# Shaping a Minibinder Against a Bacterial Aldolase

The target is the bifunctional 4-hydroxy-2-oxoglutarate aldolase/2-dehydro-3-deoxy-phosphogluconate aldolase from Alicyclobacillaceae.

Target sequence: MNVSELFTQAKVVAVVRKIPRESFLDVMDALVNGGIRAIEITMDSTDAASGIADLNRRYGDQVVVGAGTVFAKEQVREAVDAGAKFLVCPHLDVSLIEQSLKLNCPLVPGVFTPTEIHTALAAGAEVVKVFPASSLGASFVRDVLGPFAGLQMMVTGGLNVNNFLDFLQAGAIAVGMGSSLFPRADIEMKNWSAITKKAKQLLSLST

Starting 80-residue binder: PPDWREEFYRQLYEPPPDQGPPHDRLYFALKVLVKAGVSRGEAERYYEEGVEAFKAAGEINPSEEEDLRDLWERVKPEFR

Co-folded model of the target and the binder:
């Protein structure tokens, strides 16, 4: 399954940034119990590489685990060595796309403009990440599909239960969500059932 | 600062970049009241004000309003 098919089926990608070590697996279990099947561990998270490896060991094929917030070639290598199945950048860096192709690990570059979309596609990206999506609005997604017919977009940044459907309806294949999906308050209160409930709600609405 | 009211509203309306959803904003705002020793009855009025502000701004739907009620029930025992 390629990254486009993964995101299209998953609809909601959990963007996991800096979850406390003692709560990490509890949060992951809550998300997976709620139906989340694509998880992106940000490389600025403490022990990100071991977190990726732990999730692969814990869930196997039930969940596809990738790395996010990737800025450098050494982070690409580190994530791939830990077993990441996809890579996500907040920005467009053609050299990282080229590296990911050599490693057979798809990379999703961040884009904000038609020029960046075109450059990403020309470099071989299969999916782009529109980021920060709330700044551009769902109309951006709809409008770029005119000249870029068939463009595969995930959207991230400022998404919540009130706006994520607008982006999917405009033509994005998936949304990336962080704290709107697993609020820090719920983690501090160990309210795992609330996290599971939110994931179920979002996925139900996305169908 | 000793003005916990000002801090409550700062948490509610001016969240840090990575703590923006209404659920977290209200949670941390309520924790300011806990630290300040605000009574449960007074804290409940601040909770209600926060929920109404989110509704008026279009930031929450009925399901999220229910989630905020569950949040209040979990934090409420921390007040006297």

The site centres on target residues Pro183 to Met189, a mostly helical stretch where nonpolar Pro183, Ala185 and Met189 lie among charged neighbours. Around it are the target's loop residues Val161, Asn162, Ser179 and Asn191, and a helix bearing Lys197, Lys198 and Gln201. The binder meets this surface with helices 2 and 4 and nearby loops.

All structures and binding outcomes here are computed predictions, not measurements. Each design is made from and compared with the best so far, called the template. Changes always refer to binder residues.

## 1. Pro21Thr/Arg74Ala

Predicted binding deteriorates sharply after Pro21Thr/Arg74Ala. In the template, loop residue Pro21 rests against target Ser179, while Arg74 in helix 4 lies against target Met189 and hydrogen-bonds to Asn191. The variant cannot be placed reliably on the target, and neither change can be blamed separately. Both are discarded.

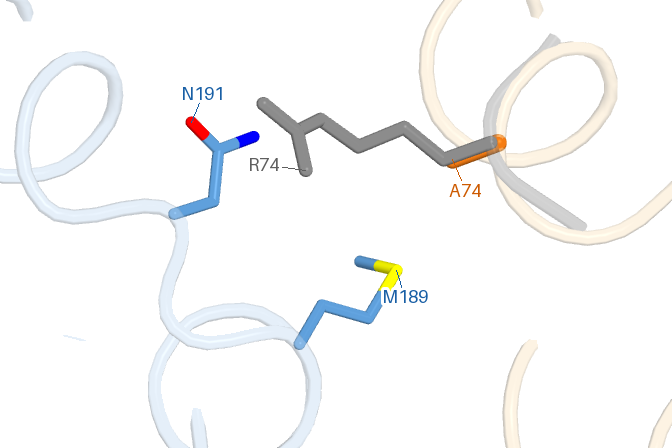
Arg74Ala beside target Met189 and Asn191, with the old side chain gray, the new one orange and target residues blue. In every panel, a dashed line is a polar contact in that particular model; the description keeps to bonds found in a majority of the models.

## 2. Gly58Leu

The Gly58Leu variant is predicted to bind about as strongly as the template. Loop residue Gly58 only grazes target Asn162, and leucine finds no lasting partner, so its added nonpolar surface apparently goes unused. Glycine stays.

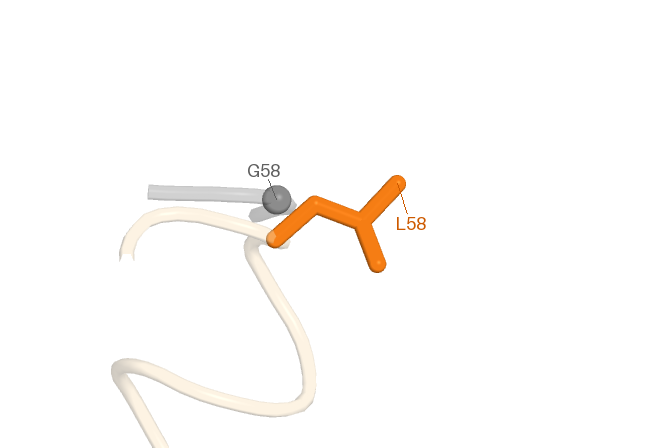
Gly58Leu, with no target residue close enough to be drawn.

## 3. Leu71Met

Leu71Met brings a gain in predicted affinity. Both side chains reach from helix 4 to target Met189. The partner is unchanged, but the longer, unbranched methionine may fit against it more closely. This design becomes the template.

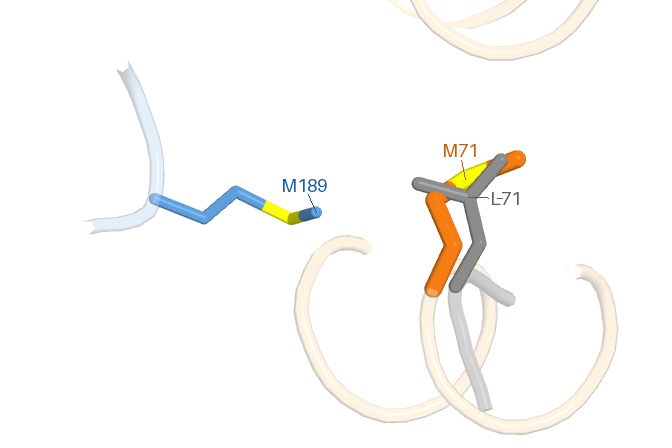
Leu71Met beside target Met189.

## 4. His23Leu/Ala56Arg

Modelled binding improves greatly after His23Leu/Ala56Arg. In helix 2, His23 contacts target Pro183, whereas leucine covers both Pro183 and Ala185, a nonpolar patch suited to a hydrocarbon side chain. Position 56 in helix 3 makes no steady target contact before or after. Leucine is thus the likelier contributor, although the two effects are not separated. Both changes are carried forward.

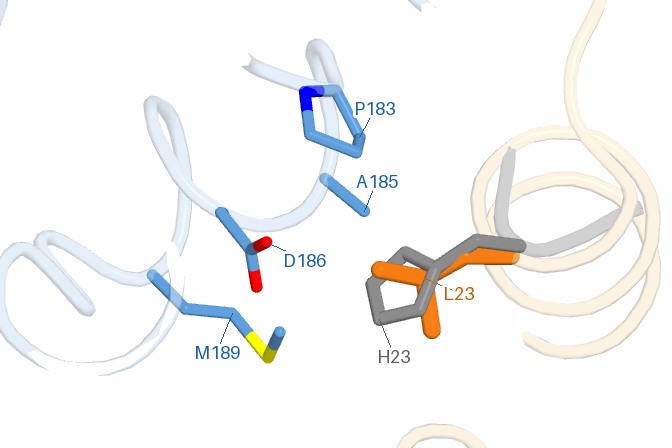
His23Leu with target Pro183, Ala185, Asp186 and Met189.

## 5. Phe28Gln

The Phe28Gln variant is expected to bind less strongly than the template. Phe28 in helix 2 lies against target Arg184 and Glu188, while glutamine merely brushes Glu188. Charged side chains have hydrocarbon stems, which an aromatic ring probably covers better than an amide. A hydrogen bond gained between binder Asn61 and target Asn162 does not compensate, and Phe28 stays.

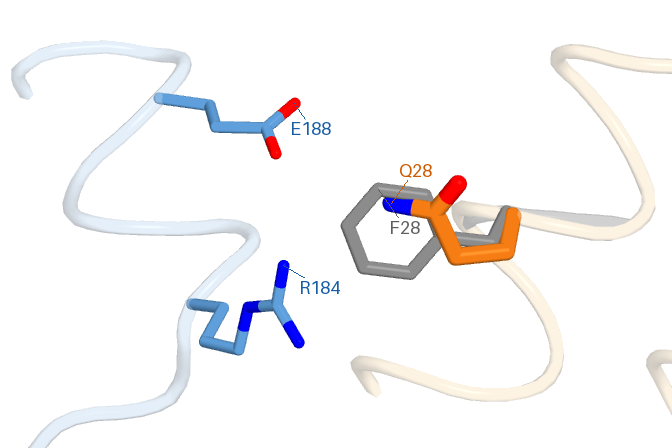
Phe28Gln with target Arg184 and Glu188.

## 6. Glu64Asp/Met71Glu

Glu64Asp/Met71Glu brings a large loss in computed affinity. In the template's helix 4, Glu64 touches target Val161 and hydrogen-bonds to Asn162, and Met71 meets target Met189. The variant shortens the first side chain and puts a charge at a nonpolar contact with the second. No dependable binding arrangement emerges, and the pair is dropped.

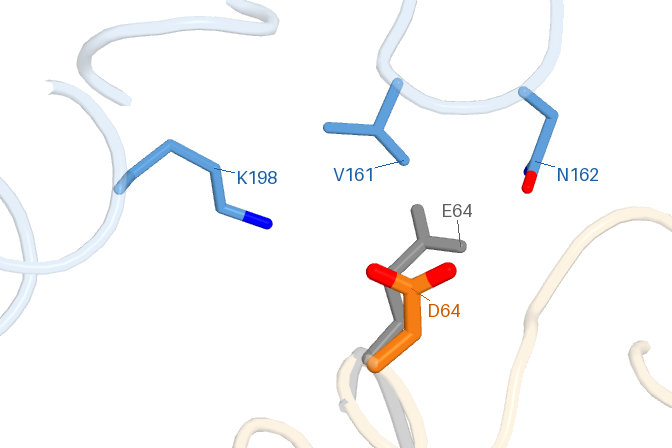
Glu64Asp, with the variant laid onto the template's pose, near target Val161, Asn162 and Lys198.

## 7. Glu64Asp

Predicted binding remains comparable after Glu64Asp alone. Aspartate trades the contacts with target Val161 and Asn162 for a salt bridge to Lys198. Binder Asn61 gains a hydrogen bond to target Asn162, while binder Ser63 loses one to target Gln201. These exchanges appear to balance, and the template keeps Glu64.

The loss in design 6 therefore points to Met71Glu, alone or in combination, plausibly because pressing a carboxylate against target Met189 strips it of water.

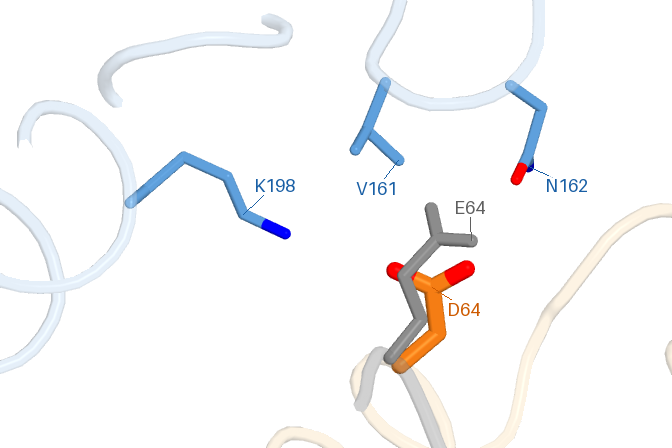
Glu64Asp with target Val161, Asn162 and Lys198.

## 8. Asp18Asn

The Asp18Asn variant is modelled to bind about as strongly as the template. Loop residue Asp18 forms a salt bridge with target Arg184, but neutral asparagine holds no steady contact. A bridge from binder Glu66 to target Lys197 also disappears. Such ion pairs may contribute little where water competes for both charges. The template is unchanged.

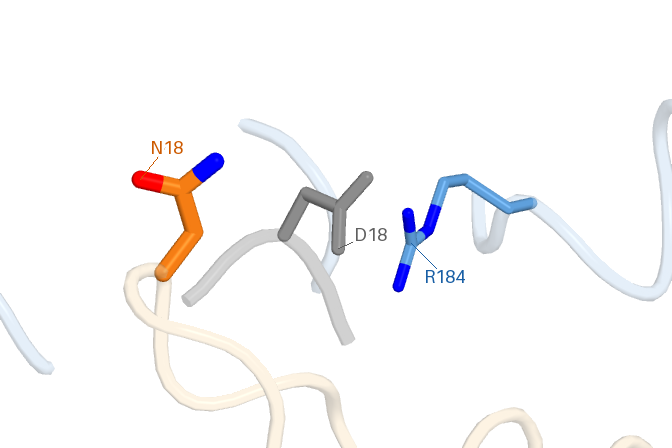
Asp18Asn near target Arg184.

## 9. Glu6Arg

Glu6Arg leaves predicted affinity essentially unchanged. Neither side chain engages the target from helix 1, which probably explains why the charge reversal is tolerated. Elsewhere, binder Ser63 and Glu66 lose their links to target Gln201 and Lys197 without evident cost. Glu6 is retained.

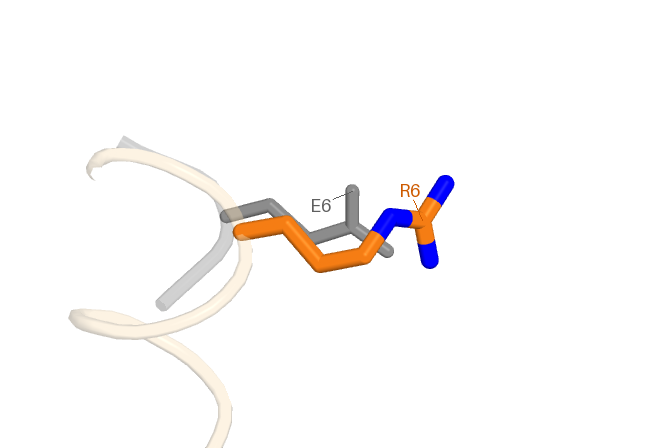
Glu6Arg, with no target residue near enough to appear.

## 10. Asp18Val/Val75Trp

Computed binding deteriorates sharply after Asp18Val/Val75Trp. Position 18 loses its salt bridge to target Arg184. In helix 4, Val75 lightly touches target Met189, but tryptophan makes no stable contact. Binder Asp67 also loses its bridge to target Lys197, although binder Lys31 and Asn61 gain links to target Glu188 and Asn162.

Design 8 suggests that losing the Asp18 bridge is not explanation enough. Bulky tryptophan may shift the interface, or valine may disturb the loop, but the contacts do not settle the cause. Neither change is kept.

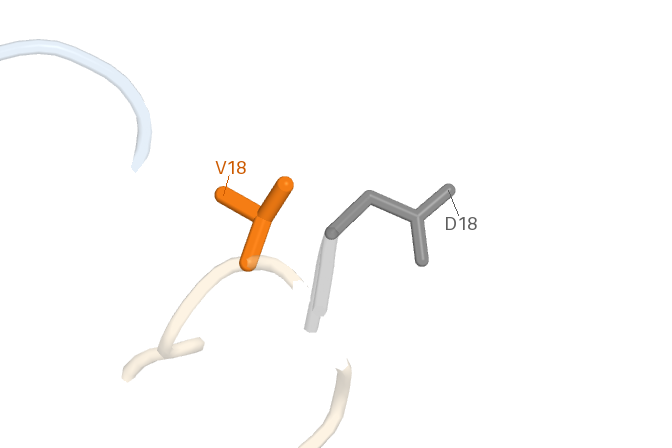
Asp18Val, with the old binder laid onto the new pose and no target residue close enough to be drawn.

## 11. Pro21Val

The Pro21Val variant is predicted to bind more strongly than the template. Proline here contacts target Ser179 and Pro183, and valine keeps both, while binder Asn61 gains a hydrogen bond to target Asn162. The local contacts do not explain the gain, though removing proline's ring may let the loop settle better while keeping a nonpolar side chain. Val21 joins the template.

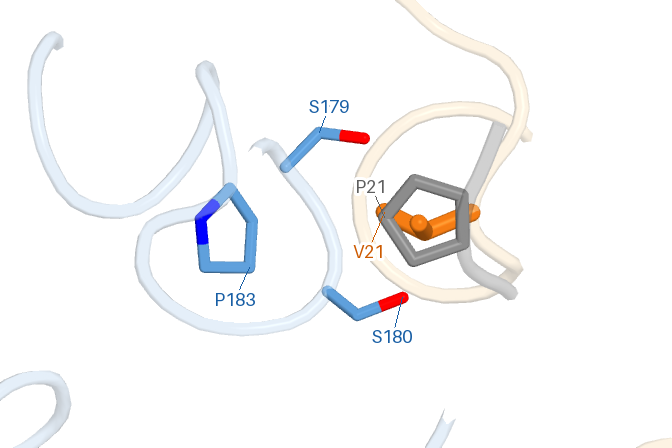
Pro21Val with target Ser179, Ser180 and Pro183.

## 12. Asp24Glu/Arg74Ile

Asp24Glu/Arg74Ile brings a large loss in predicted affinity. In the template, Asp24 of helix 2 sits against target Pro183 and Arg184 and hydrogen-bonds to the backbone of Arg184 and Ala185. Backbone groups have little freedom to move, so glutamate may be too long. Isoleucine, meanwhile, cannot reproduce the hydrogen bond from Arg74 to target Asn191. Either could matter, but the variant yields no trustworthy complex to inspect. Both changes are dropped.

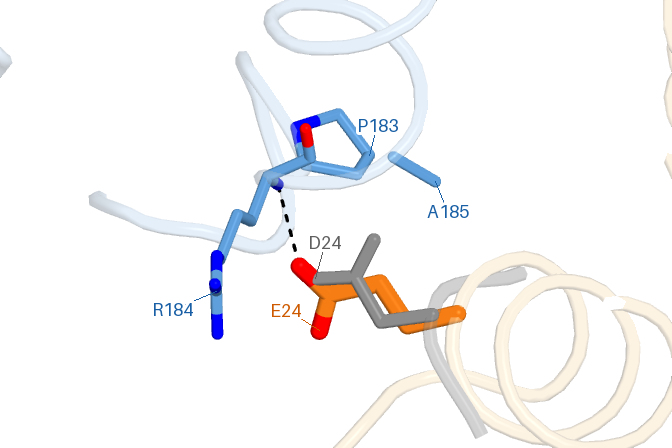
Asp24Glu with target Pro183, Arg184 and Ala185.

## 13. Met71Val

Modelled binding deteriorates after Met71Val. Methionine lies against target Met189, which the shorter valine scarcely reaches. Together with the leucine and glutamate variants, this suggests that position 71 needs reach as well as nonpolar character. Met71 stays.

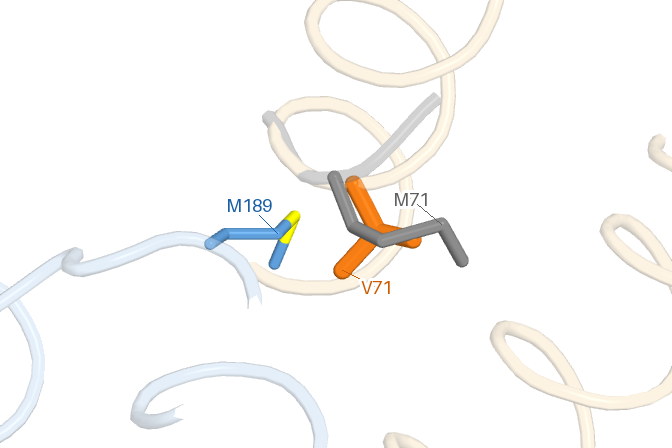
Met71Val near target Met189.

## 14. Ile60Val

The Ile60Val variant is expected to bind about as strongly as the template. Loop residue Ile60 just skims target Asn162, and valine, one carbon smaller, loses that touch. So marginal a contact seems to matter little. The template keeps isoleucine.

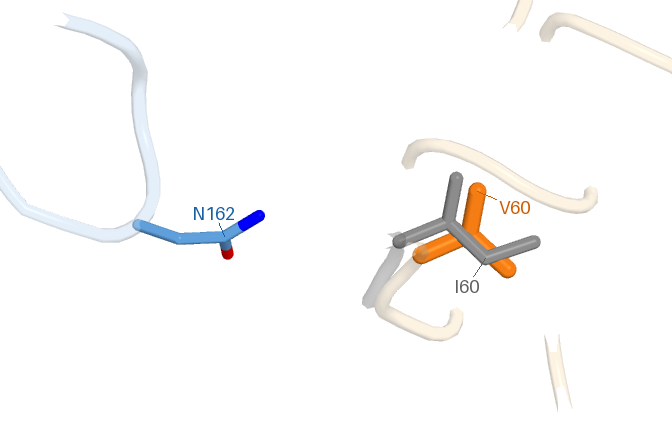
Ile60Val near target Asn162.

## 15. Val21Asn/Glu64Leu

Val21Asn/Glu64Leu brings a loss in computed affinity. Polar asparagine keeps the contact with target Pro183 but loses Ser179. Leucine gives up target Val161 and the hydrogen bond to Asn162 and, unlike aspartate in design 7, cannot form a salt bridge instead. Either change could be responsible, and neither is adopted.

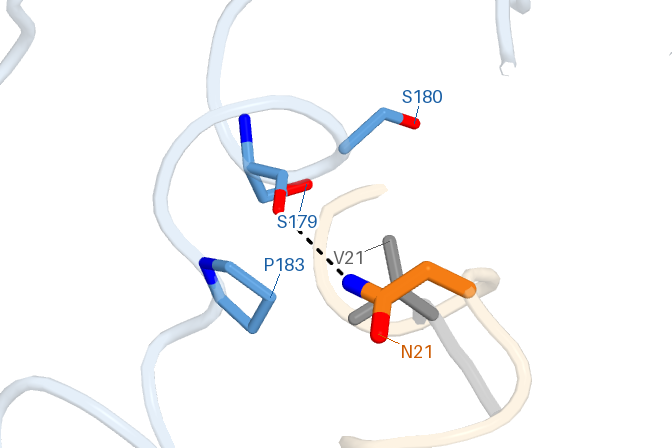
Val21Asn with target Ser179, Ser180 and Pro183.

## The final design and what the target favors

The best is design 11, which carries Pro21Val/His23Leu/Ala56Arg/Leu71Met. It is predicted to bind far better than the starting binder, with a confidently modelled interface.

Final sequence: PPDWREEFYRQLYEPPPDQGVPLDRLYFALKVLVKAGVSRGEAERYYEEGVEAFKRAGEINPSEEEDLRDMWERVKPEFR

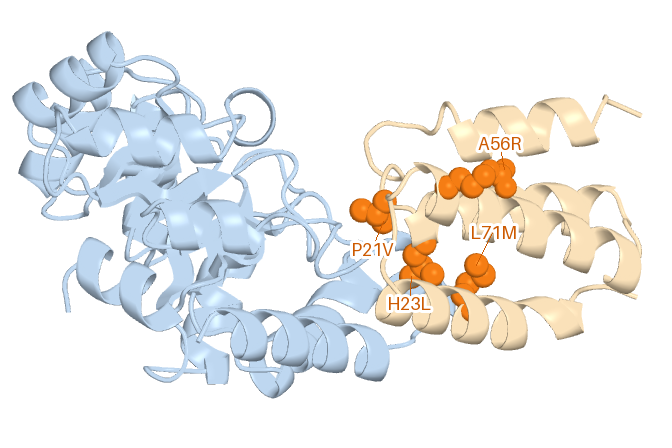
The whole final complex, with the target pale blue, the binder pale orange and side chains that differ from the start as orange spheres.

The predictions favor nonpolar cover along the target from Ser179 to Met189: binder Val21 on Ser179 and Pro183, binder Leu23 (tested only alongside Arg56) on Pro183 and Ala185, binder Phe28 on Arg184 and Glu188, and the long, flexible binder Met71 on Met189.

They also favor keeping the surrounding polar contacts, although these are not individually shown to be necessary. Binder Asp24 bonds to the target backbone, and binder Arg74 to target Asn191. Binder Tyr27 and Asp67, never varied, engage target Glu188 and the Lys197/Lys198 pair, respectively. Binder position 64 accepts either acidic residue.

The predictions disfavor glutamine at binder position 28 and a short or, probably, acidic side chain at 71. Paired changes also suggest caution in lengthening Asp24, replacing Arg74 or adding bulk at 75. The single changes tried at peripheral positions 6, 18, 58 and 60 make little difference, so the predicted advantage appears to lie in fitting nonpolar side chains closely around target Pro183, Ala185 and Met189.